Designing a minibinder for a DUF3081 domain-containing protein

The binder covers a target surface where an exposed strand edge lies beside helices bearing aromatic and threonine side chains, with charged residues around the rim. The target is a DUF3081 domain-containing protein from unclassified Caudoviricetes, possibly just one domain of it.

Target sequence: MREQLLKLLNRFIYGTEELHTTGEGDSEIWTIISTHREKTLVTVEFQKHRIYLYNHLGDKYYFDHPETEAELGNLVTFIITTKR

Starting binder, 71 residues: GPLTEEELKEAYEEMVSLFAGGFRAAPGEEQHIQFKDDTATKTVNGVSKTYSLEEAKEVLEKILEYYEANN

Here is the predicted structure of the unmutated complex.
Amino acid sequence: MREQLLKLLNRFIYGTEELHTTGEGDSEIWTIISTHREKTLVTVEFQKHRIYLYNHLGDKYYFDHPETEAELGNLVTFIITTKR
Amino acid sequence: GPLTEEELKEAYEEMVSLFAGGFRAAPGEEQHIQFKDDTATKTVNGVSKTYSLEEAKEVLEKILEYYEANN
């Protein structure tokens, strides 16, 4: 699921944005940054039982790991919506 | 036909409204989001509300068509 999530998210990283990955497993972190505004829009932190999401507005969310394609798509939608 | 830039902005605002569901957490509060096929449940401090994602999926499809046509 994680590779598919990354592939889908990359389709929405356009223009002045970059997606960076660091770490792996229970300490993997993804950041989506705006190169134009020079700031982090969203940080996604993968932990053993949950996924945490922090946006540039200070909102903190957490999700269960997606187990279906529908759940994966809904998570992608949430991430692209909240990174605005 | 393809969305204009103004229509795309309106689609994004509609999707945010559907996902936010009018229920907002205080700054720093953790928000648990649980997805099903057509719904999302948001829980903050033990209070839960469930939202339909059916309209959000239609809006997302329009946004995807715009990005594919222009990229």
């Amino acid at each position: 699921m994680r590779e598919q999530l990354l592939k889908l998210l990359n389709r929405f990283i356009y223009g002045t944005e970059e997606l960076h990955t660091t770490g792996e497993g229970d300490s993997e972190i993804w950041t989506i940054i705006s190169t134009h505004r020079e700031k982090t829009l969203v940080t996604v932190e993968f932990q053993k039982h949950r996924i945490y999401l922090y946006n540039h507005l200070g909102d903190k969310y957490y999700f269960d790991h997606p187990e279906t394609e529908a759940e994966l798509g809904n998570l992608v939608t949430f991430i692209i919506t909240t990174k605005r | 036909g393809p969305l204009t830039e103004e229509e795309l902005k309106e689609a994004y605002e509609e999707m945010v409204s559907l996902f936010a569901g009018g229920f907002r957490a205080a700054p720093g509060e953790e928000q648990h989001i649980q997805f099903k096929d057509d719904t999302a449940t948001k829980t903050v401090n033990g209070v839960s509300k469930t939202y339909s994602l059916e309209e959000a999926k239609e809006v997302l499809e329009k946004i995807l068509e715009y990005y594919e046509a222009n990229n």

All structures and outcomes here are computed predictions, untested by experiment. Each design is compared with the parent sequence, the best one up to that point. Target residues are labelled as such, and all others belong to the binder.

1. What happens with Glu30→Tyr and His32→Gly? Loop residue Glu30 rests against target Lys60 and Tyr62, while His32, in the first strand, touches target Tyr62 and hydrogen-bonds to target Asp64. Result: A large predicted loss, with no reliable placement of the binder. Glycine may loosen the strand, though either swap could be responsible.

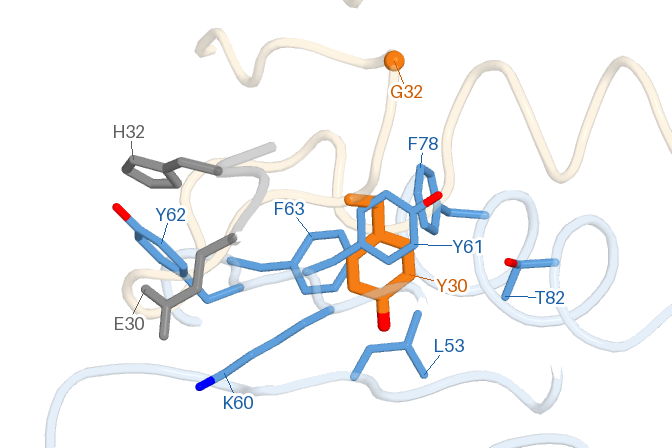
Glu30→Tyr and His32→Gly laid onto the parent's pose near target Lys60 and Tyr62, with old side chains gray, new ones orange and target residues blue. Only one of the repeated predictions is pictured each time, with dashes for its possible hydrogen bonds; the text goes by what most predictions agree on, which may be fewer bonds.

2. How do Ile33→Ala and Asn71→His fare? Strand residue Ile33 pairs its backbone with target Tyr62 and nestles among target Tyr61, Phe63 and Phe78; terminal Asn71 has no lasting contact. Result: The predicted loss is large and the docking uncertain. Alanine probably leaves this aromatic pocket underfilled, although it is not tested alone.

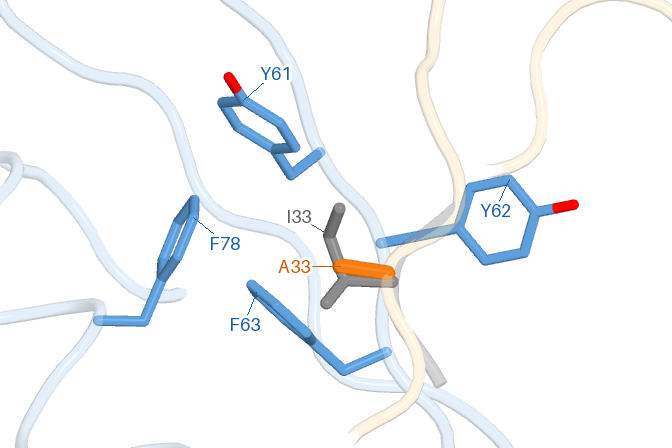
Ile33→Ala among target Tyr61, Phe63 and Phe78.

3. What follows from Tyr12→Ile, Glu30→Tyr and Gln34→Leu? Tyr12, in the first helix, meets target Arg84, Glu30 meets target Lys60 and Tyr62, and strand residue Gln34 grazes target Asp64. Result: A large predicted loss, with no dependable arrangement. Tyr30 also appears in design 1, making it a suspect without settling the cause.

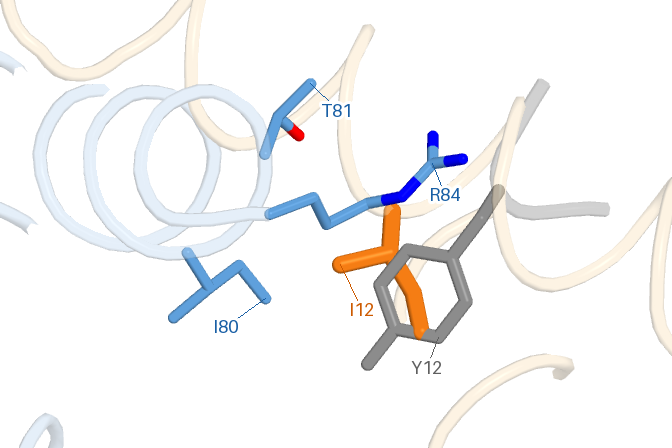
Tyr12→Ile laid onto the parent's pose beside target Ile80, Thr81 and Arg84.

4. Does Met15→Gln matter? This first-helix methionine lies against target Thr77 and Thr81. Result: The prediction is essentially unchanged, and Met15 stays. Glutamine keeps only the contact with target Thr77, suggesting that the other contributes little.

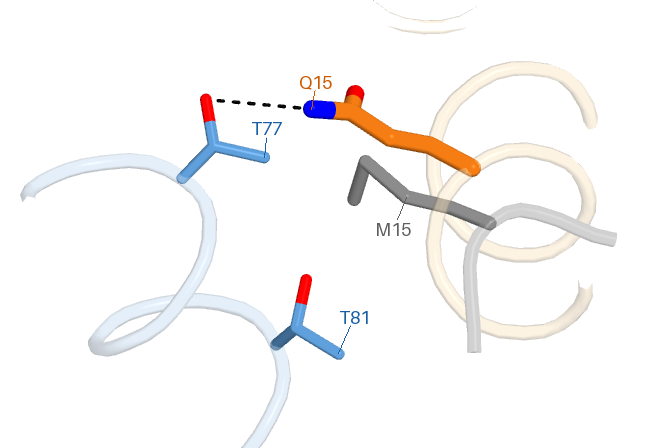
Met15→Gln beside target Thr77 and Thr81.

5. What do Phe19→Val and Ile33→Phe do? Phe19, in the first helix, covers target Thr77 and Phe78, and Ile33 occupies the adjoining aromatic pocket. Result: They bring a large predicted loss and leave the binder's position unresolved. Valine may cover too little, or phenylalanine may crowd the pocket.

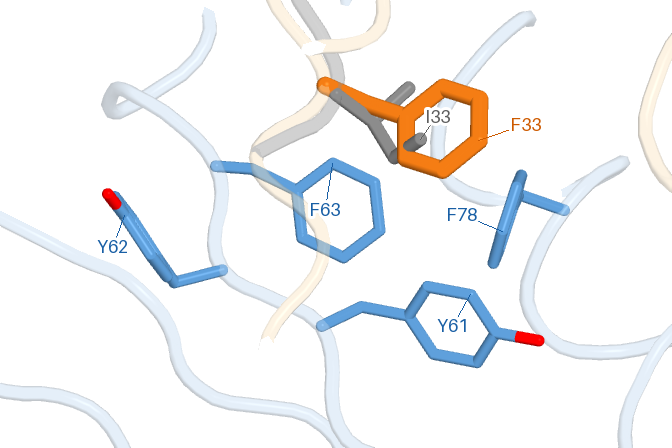
Ile33→Phe among target Tyr61, Phe63 and Phe78.

6. What about Gln31→Val and Tyr67→Met? Strand residue Gln31 makes backbone hydrogen bonds with target Lys60 and Tyr62 and touches target Tyr61; Tyr67, in the second helix, meets target Tyr14. Result: A predicted gain, and both swaps enter the parent sequence. Val31 preserves the old contacts, while Met67 brushes target Arg11 and Phe12. Elsewhere, Phe23 reaches target Phe78, Arg24 forms a salt bridge with target Asp59, and the Asp37 backbone bonds to target Asn74. Valine's preference for strands may steady the pairing, but its share is unknown.

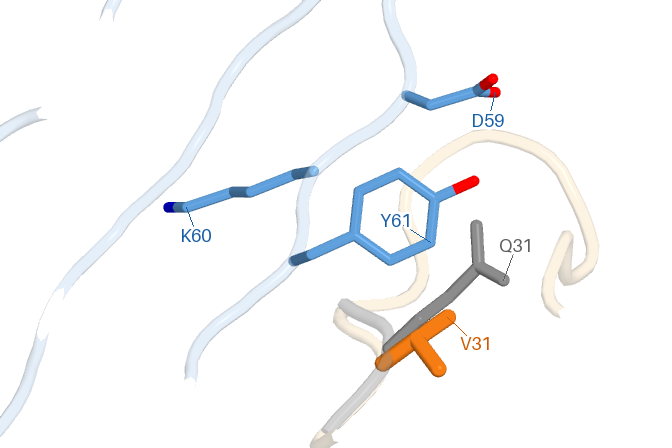
Gln31→Val beside target Asp59, Lys60 and Tyr61.

7. How do Phe19→Leu, Glu29→Ser and Leu64→Glu play out? Phe19 covers target Thr77 and Phe78, loop residue Glu29 skims target Lys60, and second-helix Leu64 leans on target Phe12. Result: A loss is predicted, without a trustworthy pose. A charge beside an aromatic ring could be costly, as could shrinking residue 19.

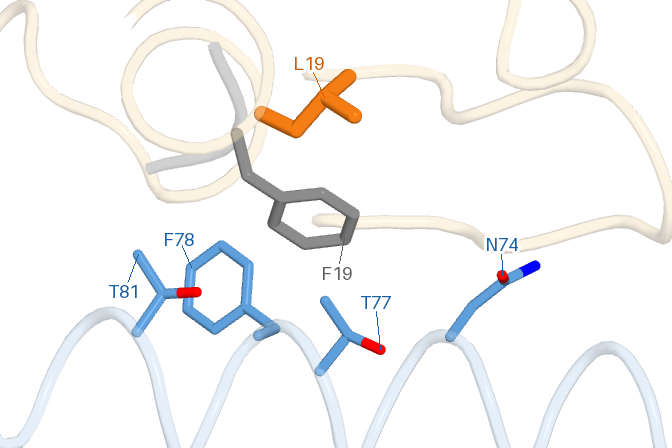
Phe19→Leu near target Thr77 and Phe78.

8. What comes of Gln34→Arg, Lys36→Glu and Glu68→Met? Gln34 grazes target Asp64, the backbone of strand residue Lys36 bonds to target Asn74, and second-helix Glu68 forms a salt bridge with target Arg11. Result: A predicted loss. Arg34 gains a salt bridge to target Asp64 and Glu36 retains the backbone bond, but Met68 makes no stable contact. The lost charge pair may outweigh the new one.

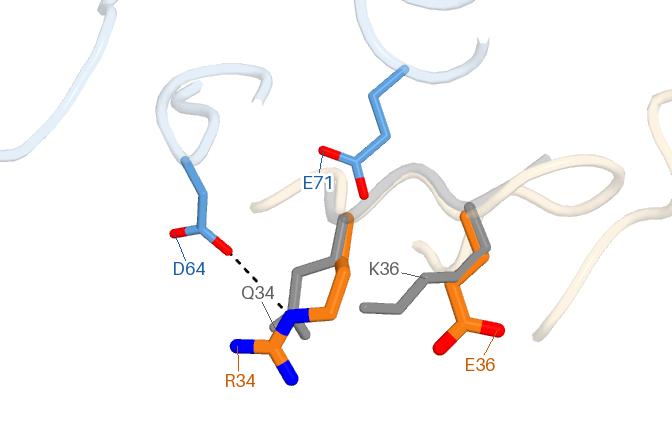
Lys36→Glu and Gln34→Arg near target Asp64 and Glu71.

9. Where do Tyr12→Ala, Phe35→Trp and Glu68→Asp lead? Tyr12 now bonds to the backbone of target Ile80 and touches target Ile80, Thr81 and Arg84. Strand residue Phe35 sits among target Phe63, Glu71, Asn74, Leu75 and Phe78, and Glu68 pairs with target Arg11. Result: The design suffers a large predicted loss and cannot be placed reliably. Tryptophan may overfill its pocket, while the shorter side chains may forfeit contacts.

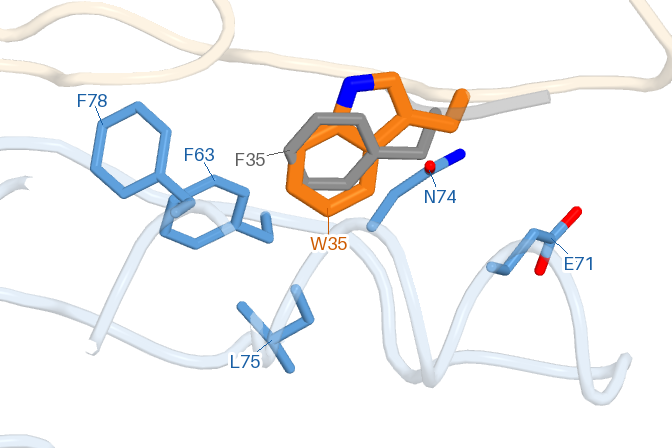
Phe35→Trp among target Phe63, Asn74, Leu75 and Phe78.

10. What does Leu60→Phe change? This second-helix leucine only just reaches target Phe12 and Thr77. Result: The prediction stays about level, so Leu60 remains. The ring lies against target Phe12, Val76, Thr77 and Ile80, yet the extra contact brings no clear benefit.

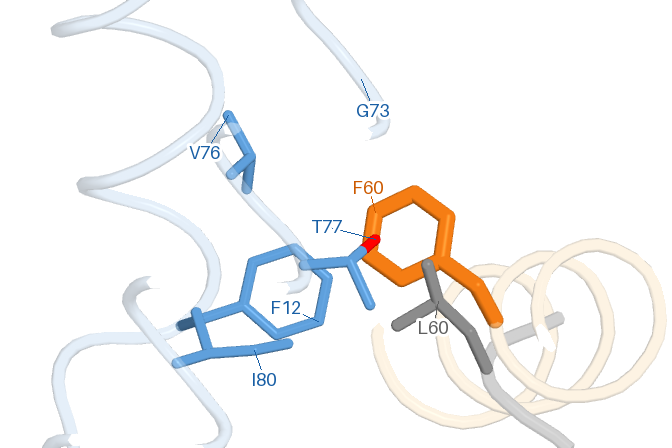
Leu60→Phe near target Phe12, Val76, Thr77 and Ile80.

11. How about Glu30→Ile, His32→Tyr and Phe35→Asn? Glu30 and His32 lie along target Lys60, Tyr62 and Asp64, and Phe35 fills the pocket by target Phe63 and Leu75. Result: A large loss is predicted, with the complex poorly defined. Small, polar asparagine probably suits that greasy pocket badly, though the other swaps may contribute.

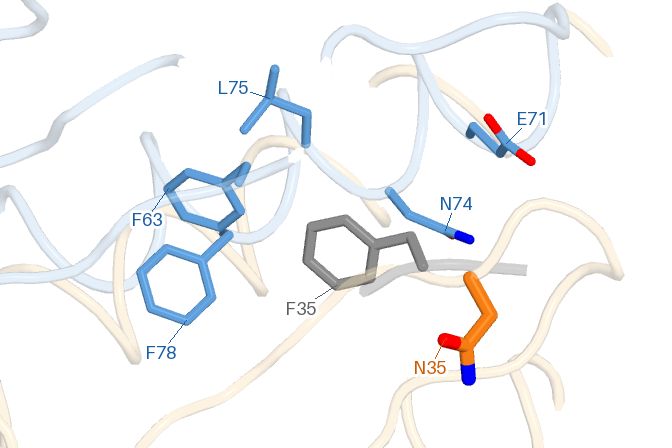
Phe35→Asn laid onto the parent's pose among target Phe63, Leu75 and Phe78.

12. What happens with Val16→Phe, Gly22→Leu and Arg24→Pro? In the first helix, Val16 touches target Thr81 and Gly22 has no regular partner; loop residue Arg24 pairs with target Asp59. Result: Together they give a predicted gain and are carried forward. Phe16 spans target Ile80, Thr81 and Arg84, Leu22 meets target Phe78, and Pro24 rests on target Asp59 and Tyr61. Broader nonpolar coverage plausibly outweighs the missing salt bridge.

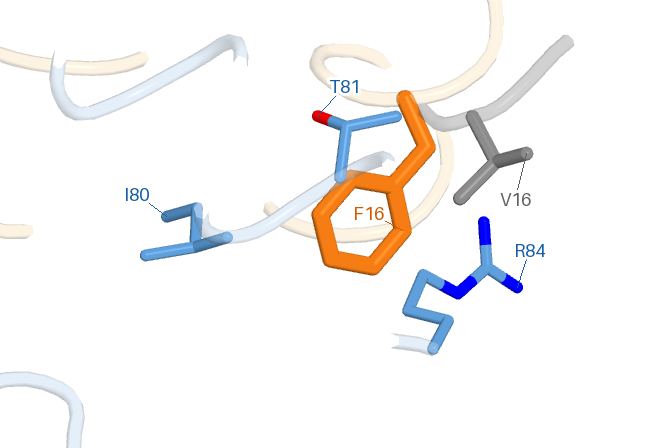
Val16→Phe beside target Ile80, Thr81 and Arg84.

13. Does Phe19→Tyr make a difference? The existing ring covers target Thr77 and Phe78. Result: No clear predicted change, and Phe19 stays. Tyrosine adds target Thr81 to those contacts. Elsewhere Gln34 and Leu60 gain contacts while Tyr12, Met15 and Asp37 lose some, perhaps an even trade.

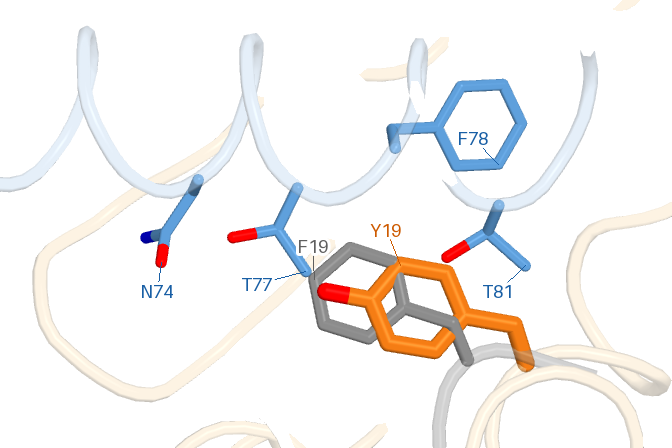
Phe19→Tyr near target Thr77, Phe78 and Thr81.

14. What do Met67→Phe and Glu68→Ile bring? Met67 now lies against target Arg11 and Phe12, while Glu68 only brushes that arginine. Result: The prediction hardly moves, and neither is kept. Phe67 meets target Phe12 and Tyr14, and Ile68 still grazes target Arg11, suggesting some tolerance at this helix end.

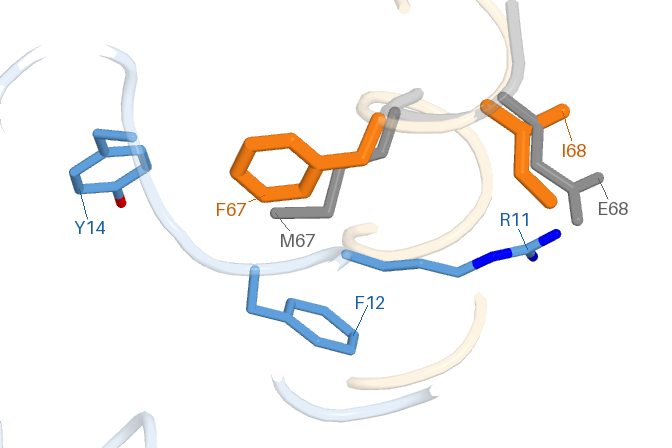
Met67→Phe and Glu68→Ile near target Arg11, Phe12 and Tyr14, with the parent laid onto the new pose.

15. How does Leu60→Phe fare in the current parent sequence? Here Leu60 touches target Gly73. Result: A gain is predicted, and Phe60 is kept. It contacts target Leu8, Phe12, Gly73 and Val76. The same swap is neutral in design 10, so the swaps adopted since may seat the ring differently in this hydrophobic patch.

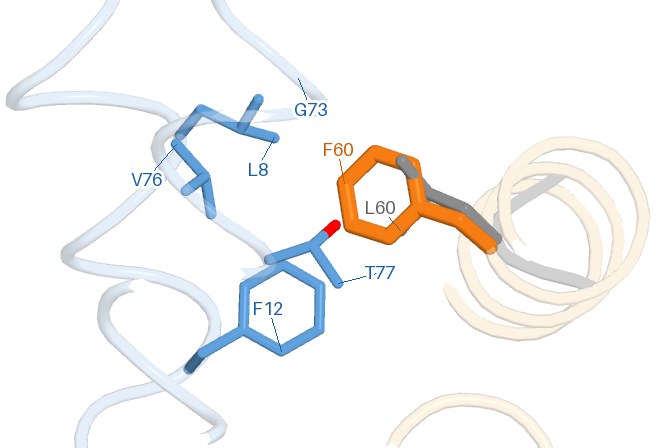
Leu60→Phe among target Leu8, Phe12, Gly73 and Val76.

16. What follows from Leu22→Ser and Phe23→Leu? Leu22 touches target Phe78, and loop residue Phe23 sits among target Tyr61, Phe78, Thr81 and Thr82. Result: A large predicted loss. Neither new residue holds a contact, and Tyr12, Met15 and Phe16 lose some packing, although Glu13 reaches target Arg84. The old pair probably anchors this end of the helix.

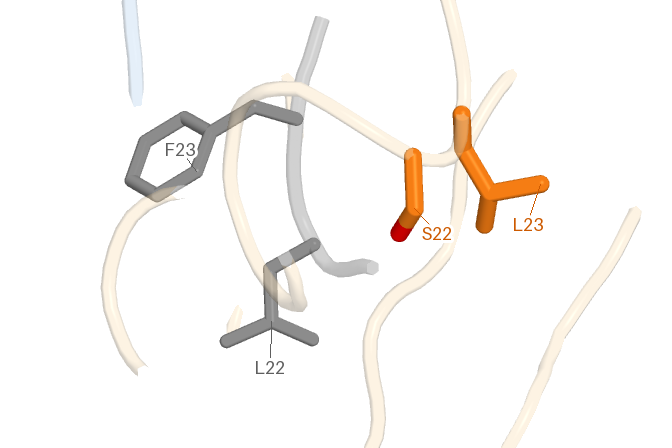
Leu22→Ser and Phe23→Leu, with the parent laid onto the new pose and no target residue near enough to draw.

17. What does Phe19→Tyr do with Phe60 present? Phe19 still covers target Thr77 and Phe78. Result: It produces a predicted loss. Tyrosine keeps both contacts and adds a hydrogen bond to target Asn74, so the contacts do not explain the outcome.

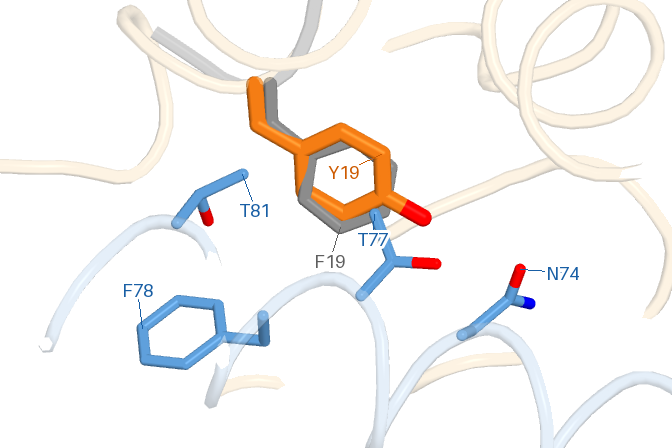
Phe19→Tyr near target Asn74, Thr77 and Phe78.

18. What if Leu18→Ile and Lys57→Asn accompany Phe19→Tyr? First-helix Leu18 has no consistent contact, second-helix Lys57 skims target Ala70, and Phe19 covers target Thr77 and Phe78. Result: A predicted gain, and all three are kept. Tyr19 hydrogen-bonds to target Asn74 and lies against target Asn74, Thr77, Phe78 and Thr81. Asn57 brushes target Asn74, Ile18 remains without a partner, and Met15, Lys36 and Asp37 lose contacts. Since tyrosine alone gives no gain, its companions seem to matter, though the contacts do not show how.

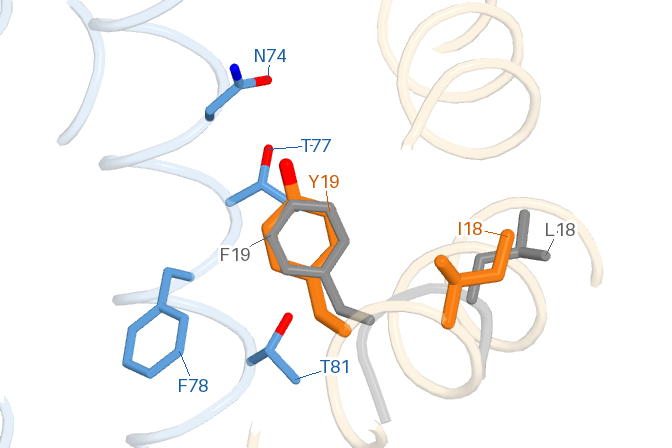
Phe19→Tyr and Leu18→Ile with target Asn74, Thr77, Phe78 and Thr81.

Design 18 is the best overall, a large predicted gain over the start with a confidently modelled interface. It carries Val16→Phe, Leu18→Ile, Phe19→Tyr, Gly22→Leu, Arg24→Pro, Gln31→Val, Lys57→Asn, Leu60→Phe and Tyr67→Met.

Final sequence: GPLTEEELKEAYEEMFSIYAGLFPAAPGEEVHIQFKDDTATKTVNGVSKTYSLEEANEVFEKILEYMEANN

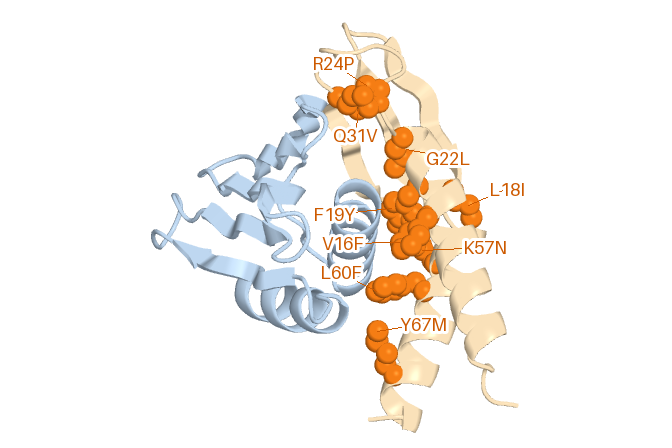
The final complex, with the target pale blue, the binder pale orange and side chains that differ from the start as orange spheres.

What does this target want from a binder? The predictions favor a strand whose residues 31 and 33 pair with the backbone of target Lys60 and Tyr62, with Ile33 and Phe35 filling the pockets around target Phe63 and Phe78. They also favor broad nonpolar coverage from Phe16, Leu22, Phe23 and Pro24, and an aromatic ring at 19, where tyrosine comes out ahead only alongside Ile18 and Asn57. On the second helix, hydrophobic Phe60, Ile63, Leu64 and Met67 gather around target Phe12, with the benefit of Phe60 depending on the surrounding sequence.

The predictions disfavor designs that shrink or enlarge residues 33 and 35, remove the ring at 19, trim 22 and 23, replace Glu30 or His32, or put a charge at 64. Each warning comes from combined swaps, so it marks a likely risk rather than an isolated cause.